The target is a Rieske domain-containing protein from unclassified Candidatus Melainabacteria, and the sequence here may be just one domain of it.

Target sequence: MTLQIKIEKSEVNPGEAKSYQIRDVKIVVCNINGEYFALSDICSHDGGELVLTSGKLVEMCQLECPRHGARFDVKTGKAVRMPAVAPIKIYKVKVLNNVLEIEVPDV

The binder is a helical minibinder of 72 residues, starting from: SLEYFLRMQRQIRGAIKLIYGEEKAEVFDRIFDRQFKEAGDKEKAKRLLEYMLPSYRRALRRKLIRDGKIPQ

Computed backbone of the complex, before any changes:
Amino acid sequence: MTLQIKIEKSEVNPGEAKSYQIRDVKIVVCNINGEYFALSDICSHDGGELVLTSGKLVEMCQLECPRHGARFDVKTGKAVRMPAVAPIKIYKVKVLNNVLEIEVPDV
Amino acid sequence: SLEYFLRMQRQIRGAIKLIYGEEKAEVFDRIFDRQFKEAGDKEKAKRLLEYMLPSYRRALRRKLIRDGKIPQ
């Protein structure tokens, strides 16, 4: 079963990351120069949130954990800076006019 | 002290390997080399490693408890 989150493109500006929640799943939606990506908002190192509402991408394309500076590549979810080594999950994003549909597996 | 950093790398890598396996230990090696090589502030790098070792040791202990290998 798959859950969907629908948001408007204007909710996330270029260079911005914004957190959303559906059921027990916390995700972050990122905008890199008009391209949109969705990832788990949960740091693979310490289990805390990467984004607490909204934040800015670092190096134009990375999420940075606010606690110890772990970084993840937004396009792939891979860890790129210590202390993280494990990736975070990425989710499929469909763009329909001014709406983003993010597909989140339910379970 | 290069020896200190290499010892820290080996100890942290050992924990990562036991938690995640060899592939992620190799990821750690690549990130370590890149991040340490690029570090302008060796003291900041030292403090991060000193945080990471106990952090990964705690994560390993949690995994061993979850897997039934040691008591809680």

The site lies in the target's loops and comprises Ser44, His45, His68 and the stretch from Ala79 to Pro87. All structures and effects on binding come from computation and have not been tested by experiment. Each trial makes substitutions in the binder and is compared with the template, the best design so far.

Problem: Would p.Tyr20Arg with p.Leu49Glu strengthen the binder's grip?

Solution: No, predicted binding is far weaker. Tyr20 in helix 1 rests on target Val85 and Ala86, and Leu49 in helix 3 on target Met82. The variant finds no reliable pose. Charges plausibly suit these nonpolar surfaces poorly, though either substitution could be responsible.

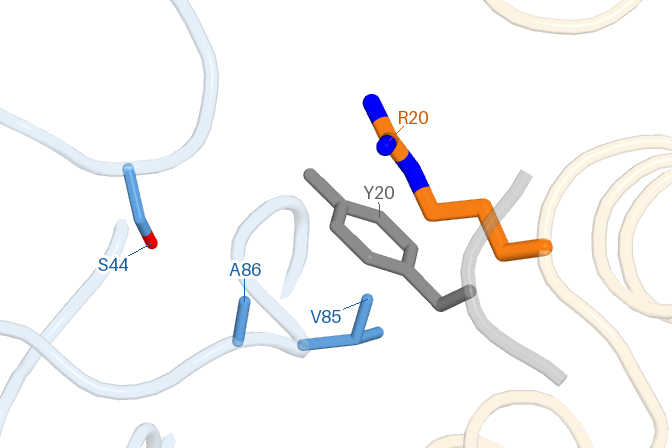
Binder p.Tyr20Arg near target Ser44, Val85 and Ala86, with the old side chain gray, the new one orange and the target blue. In every panel, a dashed line is a polar contact in that particular model; the text follows the consensus of the predictions, so the two can differ.

Problem: Does p.Arg34Lys with p.Ser55Thr weaken or strengthen the grip?

Solution: It greatly weakens the modelled grip. Arg34 in helix 2 hydrogen-bonds to the target's Val80 backbone, while the shorter lysine makes no lasting contact. Ser55 in helix 3 hydrogen-bonds to target His45, which threonine only grazes. These conservative changes may upset precise bonding geometry.

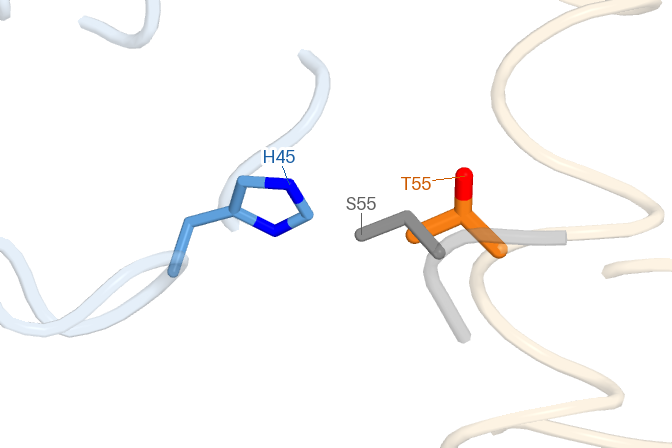
Binder p.Ser55Thr beside target His45.

Problem: Would you expect p.Ile31Gly with p.Gln35Ile to help the binder engage?

Solution: No, it should hinder engagement severely. In helix 2, Ile31 covers target Ala79 through Met82, while Gln35 lies against target Arg81 and Met82 and hydrogen-bonds to the latter's backbone. No dependable pose remains, perhaps because glycine has no side chain to pack and isoleucine cannot supply that bond.

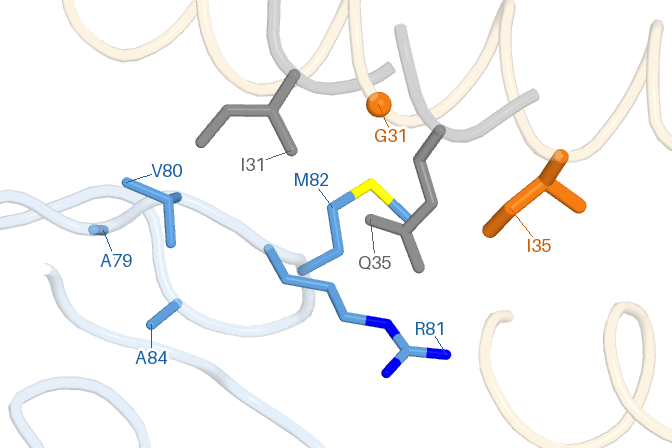
Binder p.Ile31Gly and p.Gln35Ile beside target Ala79 to Met82.

Problem: Is the p.Ile31Leu variant at least as good as the template?

Solution: Yes, it is predicted to surpass it. Leucine keeps target Val80, Arg81 and Met82 but leaves Ala79. Binder Leu48 gains target Pro83, while binder Phe32 and Leu49 ease away from Met82. Shifting the side chain's branch point may seat the helices better, though the contacts alone do not explain the gain. This variant becomes the template.

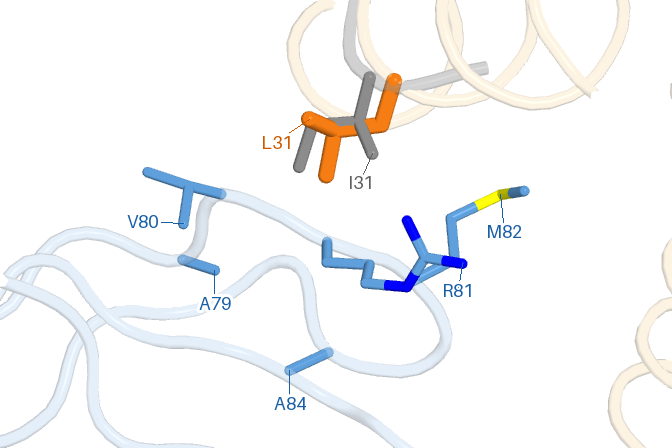
Binder p.Ile31Leu beside target Ala79 to Met82.

Problem: Would p.Val27Ala with p.Phe32Tyr tighten the binder's hold?

Solution: No, the predicted hold is weaker. In helix 2, alanine scarcely reaches target Val85, which Val27 packs against, and either ring at position 32 only brushes target Met82. Binder Leu31 trades target Arg81 for Val85, and binder Lys44 approaches the like-charged Arg81. Lost packing and repulsion may both contribute.

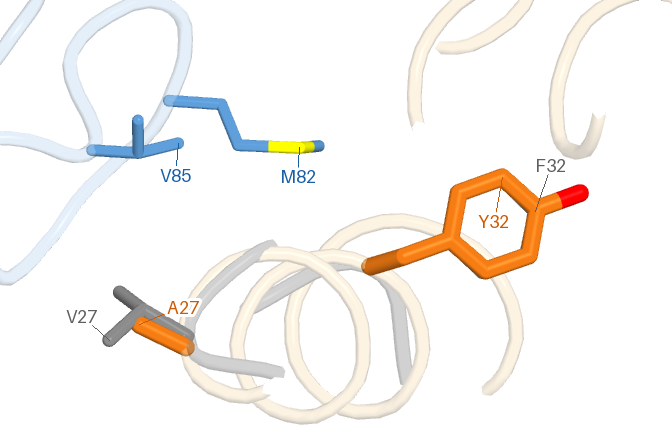
Binder p.Val27Ala and p.Phe32Tyr near target Met82 and Val85.

Problem: Does p.Tyr56Arg loosen or tighten the grip?

Solution: It loosens the computed grip sharply. Tyr56 in helix 3 packs against target His45 and hydrogen-bonds to both His45 and the Pro83 backbone. With arginine, no convincing pose emerges. A rigid ring bearing a hydroxyl seems better suited to bridging these loops than a flexible, charged chain.

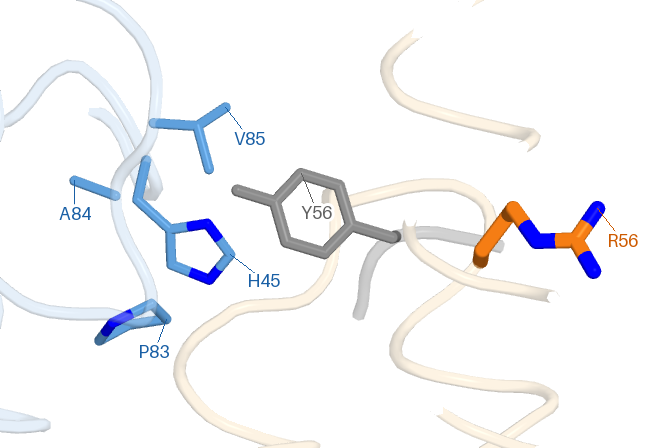
Binder p.Tyr56Arg, overlaid on the template's pose, near target His45 and Pro83.

Problem: Would you expect p.Leu31Met with p.Tyr56Gln to aid engagement?

Solution: No, engagement should suffer badly, and the pose becomes uncertain. Methionine is nonpolar but lacks leucine's branched shape against target Val80 to Met82. Glutamine can hydrogen-bond but offers target His45 no ring. Losing Tyr56 could be enough, so methionine's own effect is unknown.

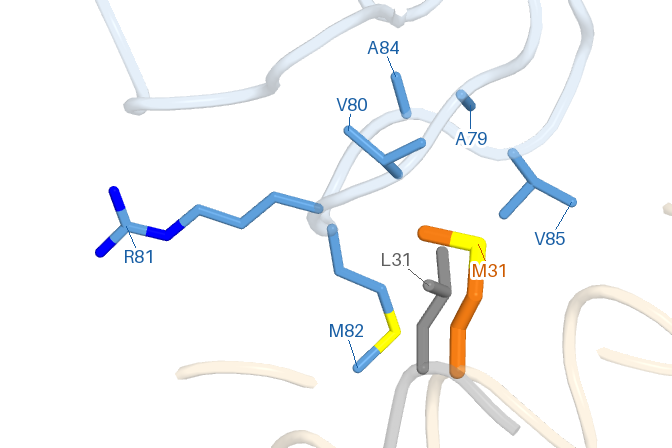
Binder p.Leu31Met beside target Ala79 to Met82.

Problem: Does p.Ala45Phe with p.Ala59Lys at least match the template?

Solution: Yes, the prediction puts it ahead. Neither alanine, both in helix 3, has a steady target contact. Phe45 now packs against target Met82, while Lys59 lies along target His45 and hydrogen-bonds to its backbone. Binder Phe32 also regains Met82, and binder Glu38 forms a salt bridge with target Arg81. Longer side chains appear to extend the interface, although neither can claim the gain alone. Both substitutions enter the template.

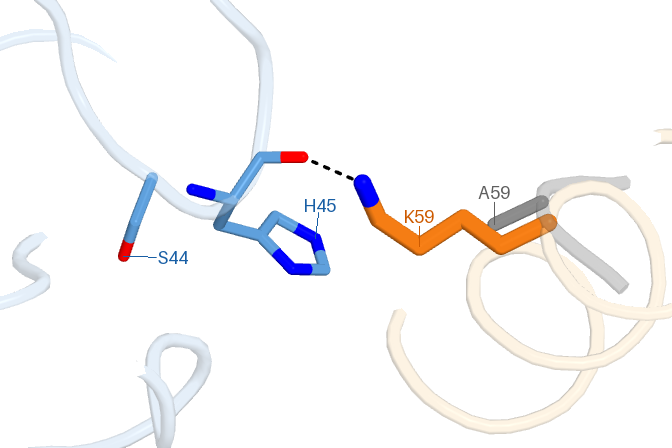
Binder p.Ala59Lys beside target Ser44 and His45.

Problem: Would p.Leu31Phe with p.Tyr56Thr strengthen the grip?

Solution: No, modelled binding is much weaker, with no trustworthy pose. Phenylalanine may crowd target Val80 to Met82, and threonine is probably too short to span target His45 and Pro83. Their effects cannot be separated.

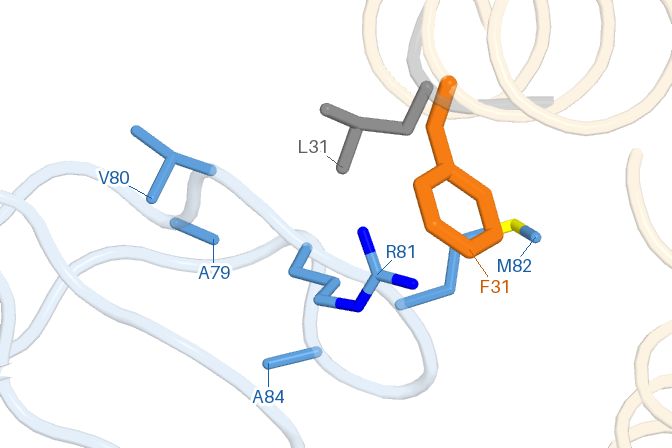
Binder p.Leu31Phe, overlaid on the template's pose, near target Ala79 to Met82.

Problem: Does p.Gln11Glu with p.Leu18Lys weaken or strengthen binding?

Solution: Neither, as predicted binding is essentially unchanged. These helix 1 positions make no steady target contact before or after, which probably explains why they accept charges. The template stays as it is.

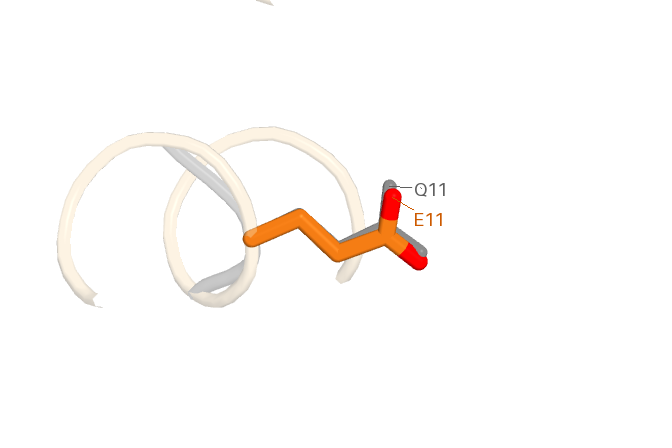
Binder p.Gln11Glu, with no target residue near enough to draw.

Problem: Would you expect p.Tyr20Leu to help the binder engage?

Solution: No, computed engagement seems unaffected. Leucine only skims target Val85 and Ala86, where tyrosine packs, so close contact here appears dispensable. The template keeps Tyr20.

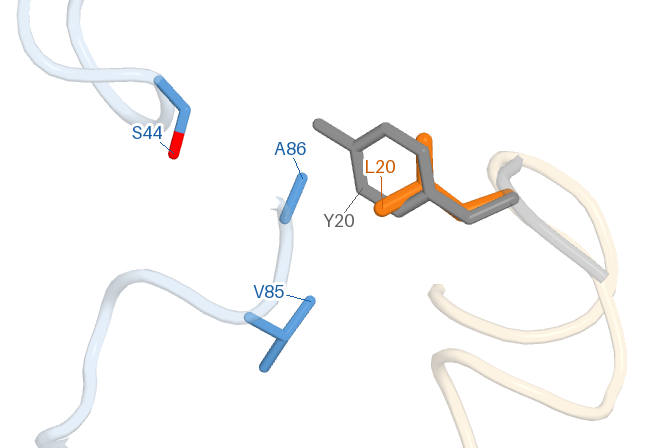
Binder p.Tyr20Leu near target Ser44, Val85 and Ala86.

Problem: Does the p.Tyr51Phe variant clear the bar set by the template?

Solution: Yes, it roughly matches it in prediction. Removing this helix 3 hydroxyl eliminates hydrogen bonds to target His45 and His68, but the ring still packs against both and against Pro83. Binder Lys24 also leaves target Val85. The ring's packing appears to matter more than those bonds. Without a gain, Tyr51 stays.

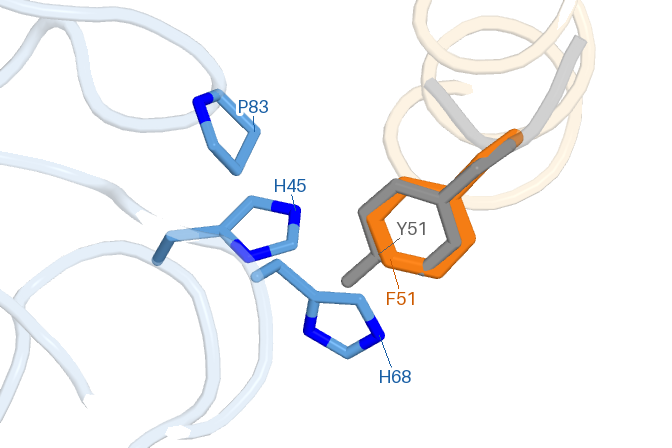
Binder p.Tyr51Phe among target His45, His68 and Pro83.

Problem: Would p.Leu31Arg strengthen the binder's hold?

Solution: No, the predicted hold is far weaker. Arginine touches target Val80 and hydrogen-bonds to its backbone, but gives up Arg81 and Met82. Binder Val27 and Phe28 lose target Val85, and binder Lys24 loses target Ala86. The new bond seems poor compensation for disturbed packing along helix 2.

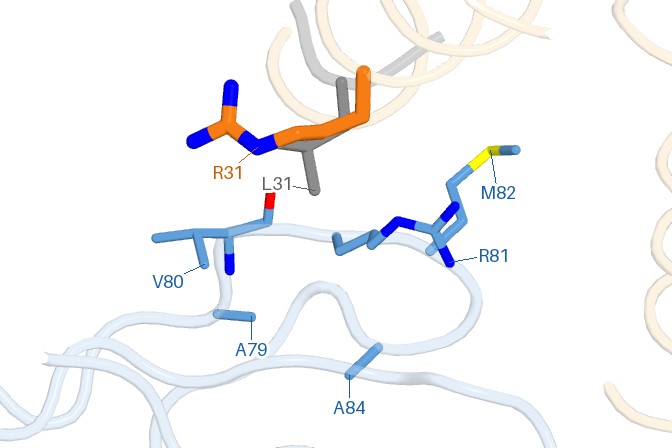
Binder p.Leu31Arg beside target Ala79 to Met82.

Problem: Does p.Lys24Tyr weaken or strengthen the grip?

Solution: Neither, since the modelled grip is about the same. Tyrosine keeps this helix 2 position against target Val85 and Ala86 and adds Pro87. Extra contact at this edge apparently buys little, and Lys24 remains.

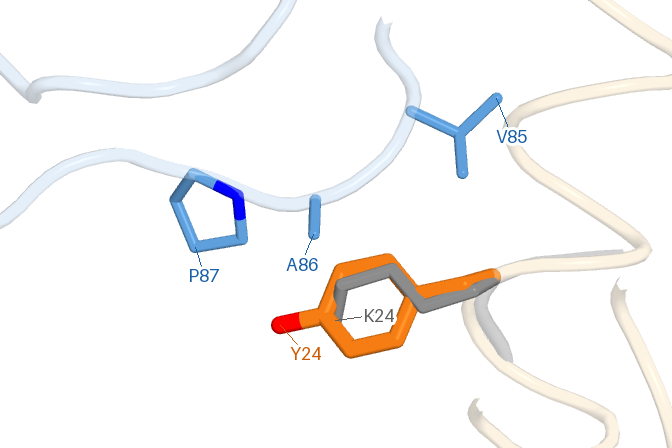
Binder p.Lys24Tyr beside target Val85, Ala86 and Pro87.

Problem: Would you expect p.Met52Leu with p.Lys59Arg to aid engagement?

Solution: No, it should hinder engagement greatly. Met52 in helix 3 spans target Met82 and Pro83, whereas leucine reaches only Pro83. Arg59 keeps lysine's contacts and adds a hydrogen bond to target His45. Elsewhere, binder Leu48 loses Met82, Tyr20 loses target Ala86, and Tyr51 loses its bond to target His68. Uncovering Met82 is a plausible cause, but arginine may share the blame.

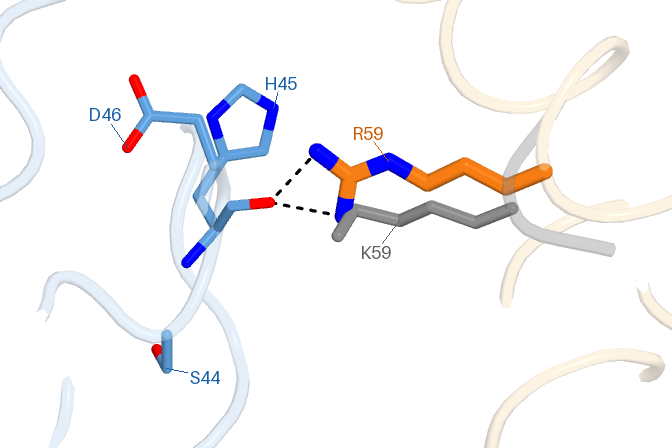
Binder p.Lys59Arg near target Ser44, His45 and Asp46.

Problem: Is the p.Phe45His variant at least as good as the template?

Solution: Yes, the two are predicted to be about level. The binder's new, more polar histidine hardly meets target Met82, so phenylalanine's close packing seems optional. This hints, without proving it, that Lys59 matters more in their shared gain. Phe45 is retained.

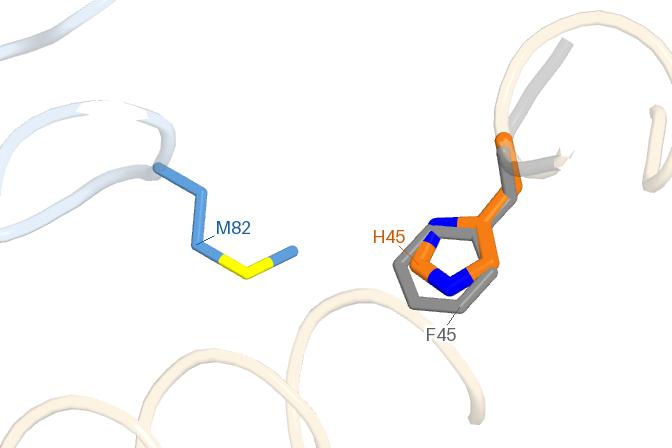
Binder p.Phe45His near target Met82.

Problem: Would p.Phe32Asp strengthen the grip?

Solution: No, computed binding falls steeply, and no reliable pose is found. Phe32 packs against target Met82, where a short, charged side chain is probably unwelcome. Because an earlier template manages with little of this contact, the ring may also support the binder's own fold.

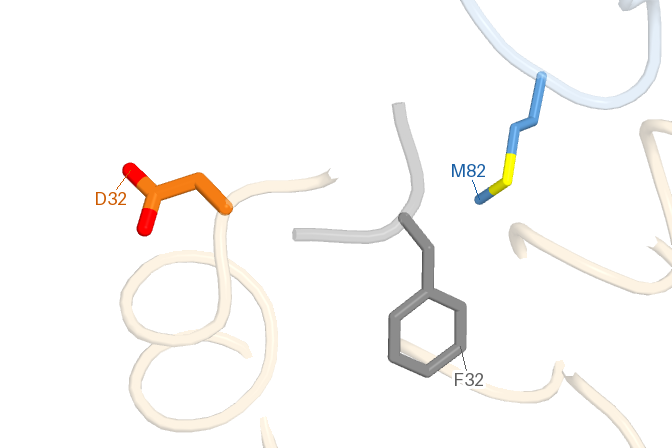
Binder p.Phe32Asp, overlaid on the template's pose, near target Met82.

Problem: Does p.Leu31Gly with p.Lys59Arg weaken or strengthen binding?

Solution: It weakens predicted binding heavily. Glycine abandons target Val80 and Arg81 and only grazes Met82, while binder Phe28 loses target Val85 and Phe32 loses Met82. Arg59 again adds a hydrogen bond to target His45. A gap at position 31 could explain the decline, but arginine is never tested alone.

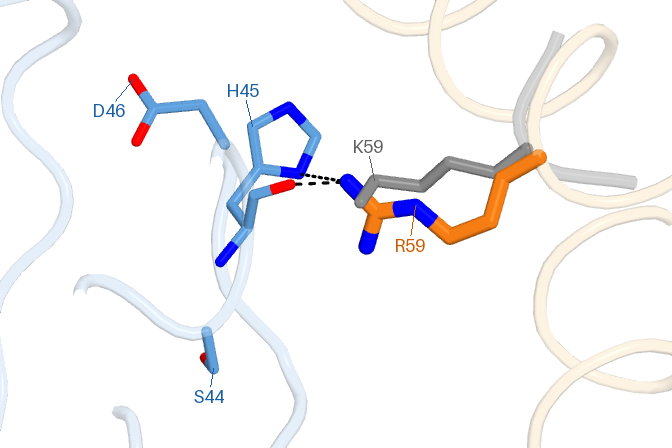
Binder p.Lys59Arg beside target Ser44, His45 and Asp46.

The best design carries p.Ile31Leu, p.Ala45Phe and p.Ala59Lys. It is predicted to bind far better than the starting design, with a confidently modelled interface.

Final sequence: SLEYFLRMQRQIRGAIKLIYGEEKAEVFDRLFDRQFKEAGDKEKFKRLLEYMLPSYRRKLRRKLIRDGKIPQ

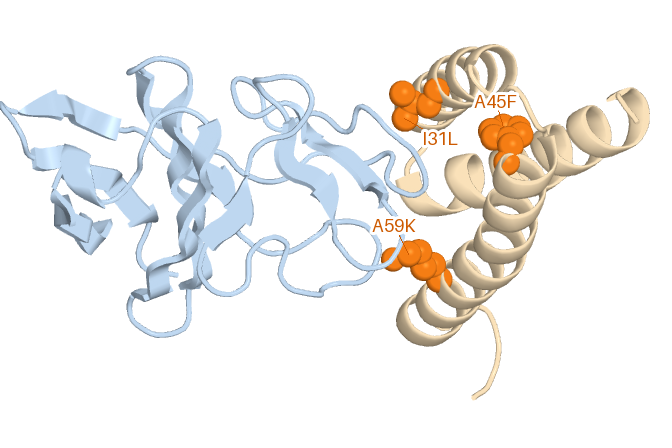
The final complex, with the target pale blue, the binder pale orange and side chains differing from the start as orange spheres.

The predictions favor nonpolar cover for target Met82, Pro83 and Val85. On the binder, that means a medium, branched side chain at position 31, preferably leucine, and Phe32, with Phe28 and Leu48 alongside. Val27 and Met52 also look worth keeping, though each is changed only in a pair.

Around target His45, the predictions favor binder Tyr56, an aromatic ring at position 51 and probably Lys59. Binder Arg34, Gln35 and Ser55 supply hydrogen bonds that seem prudent to preserve, and Glu38 pairs with target Arg81. Binder positions 11, 18, 20, 24 and 45 tolerate some change. The modelling argues against charges at positions 31, 32 and 56, against glycine at 31, and against trading central packing for an extra hydrogen bond.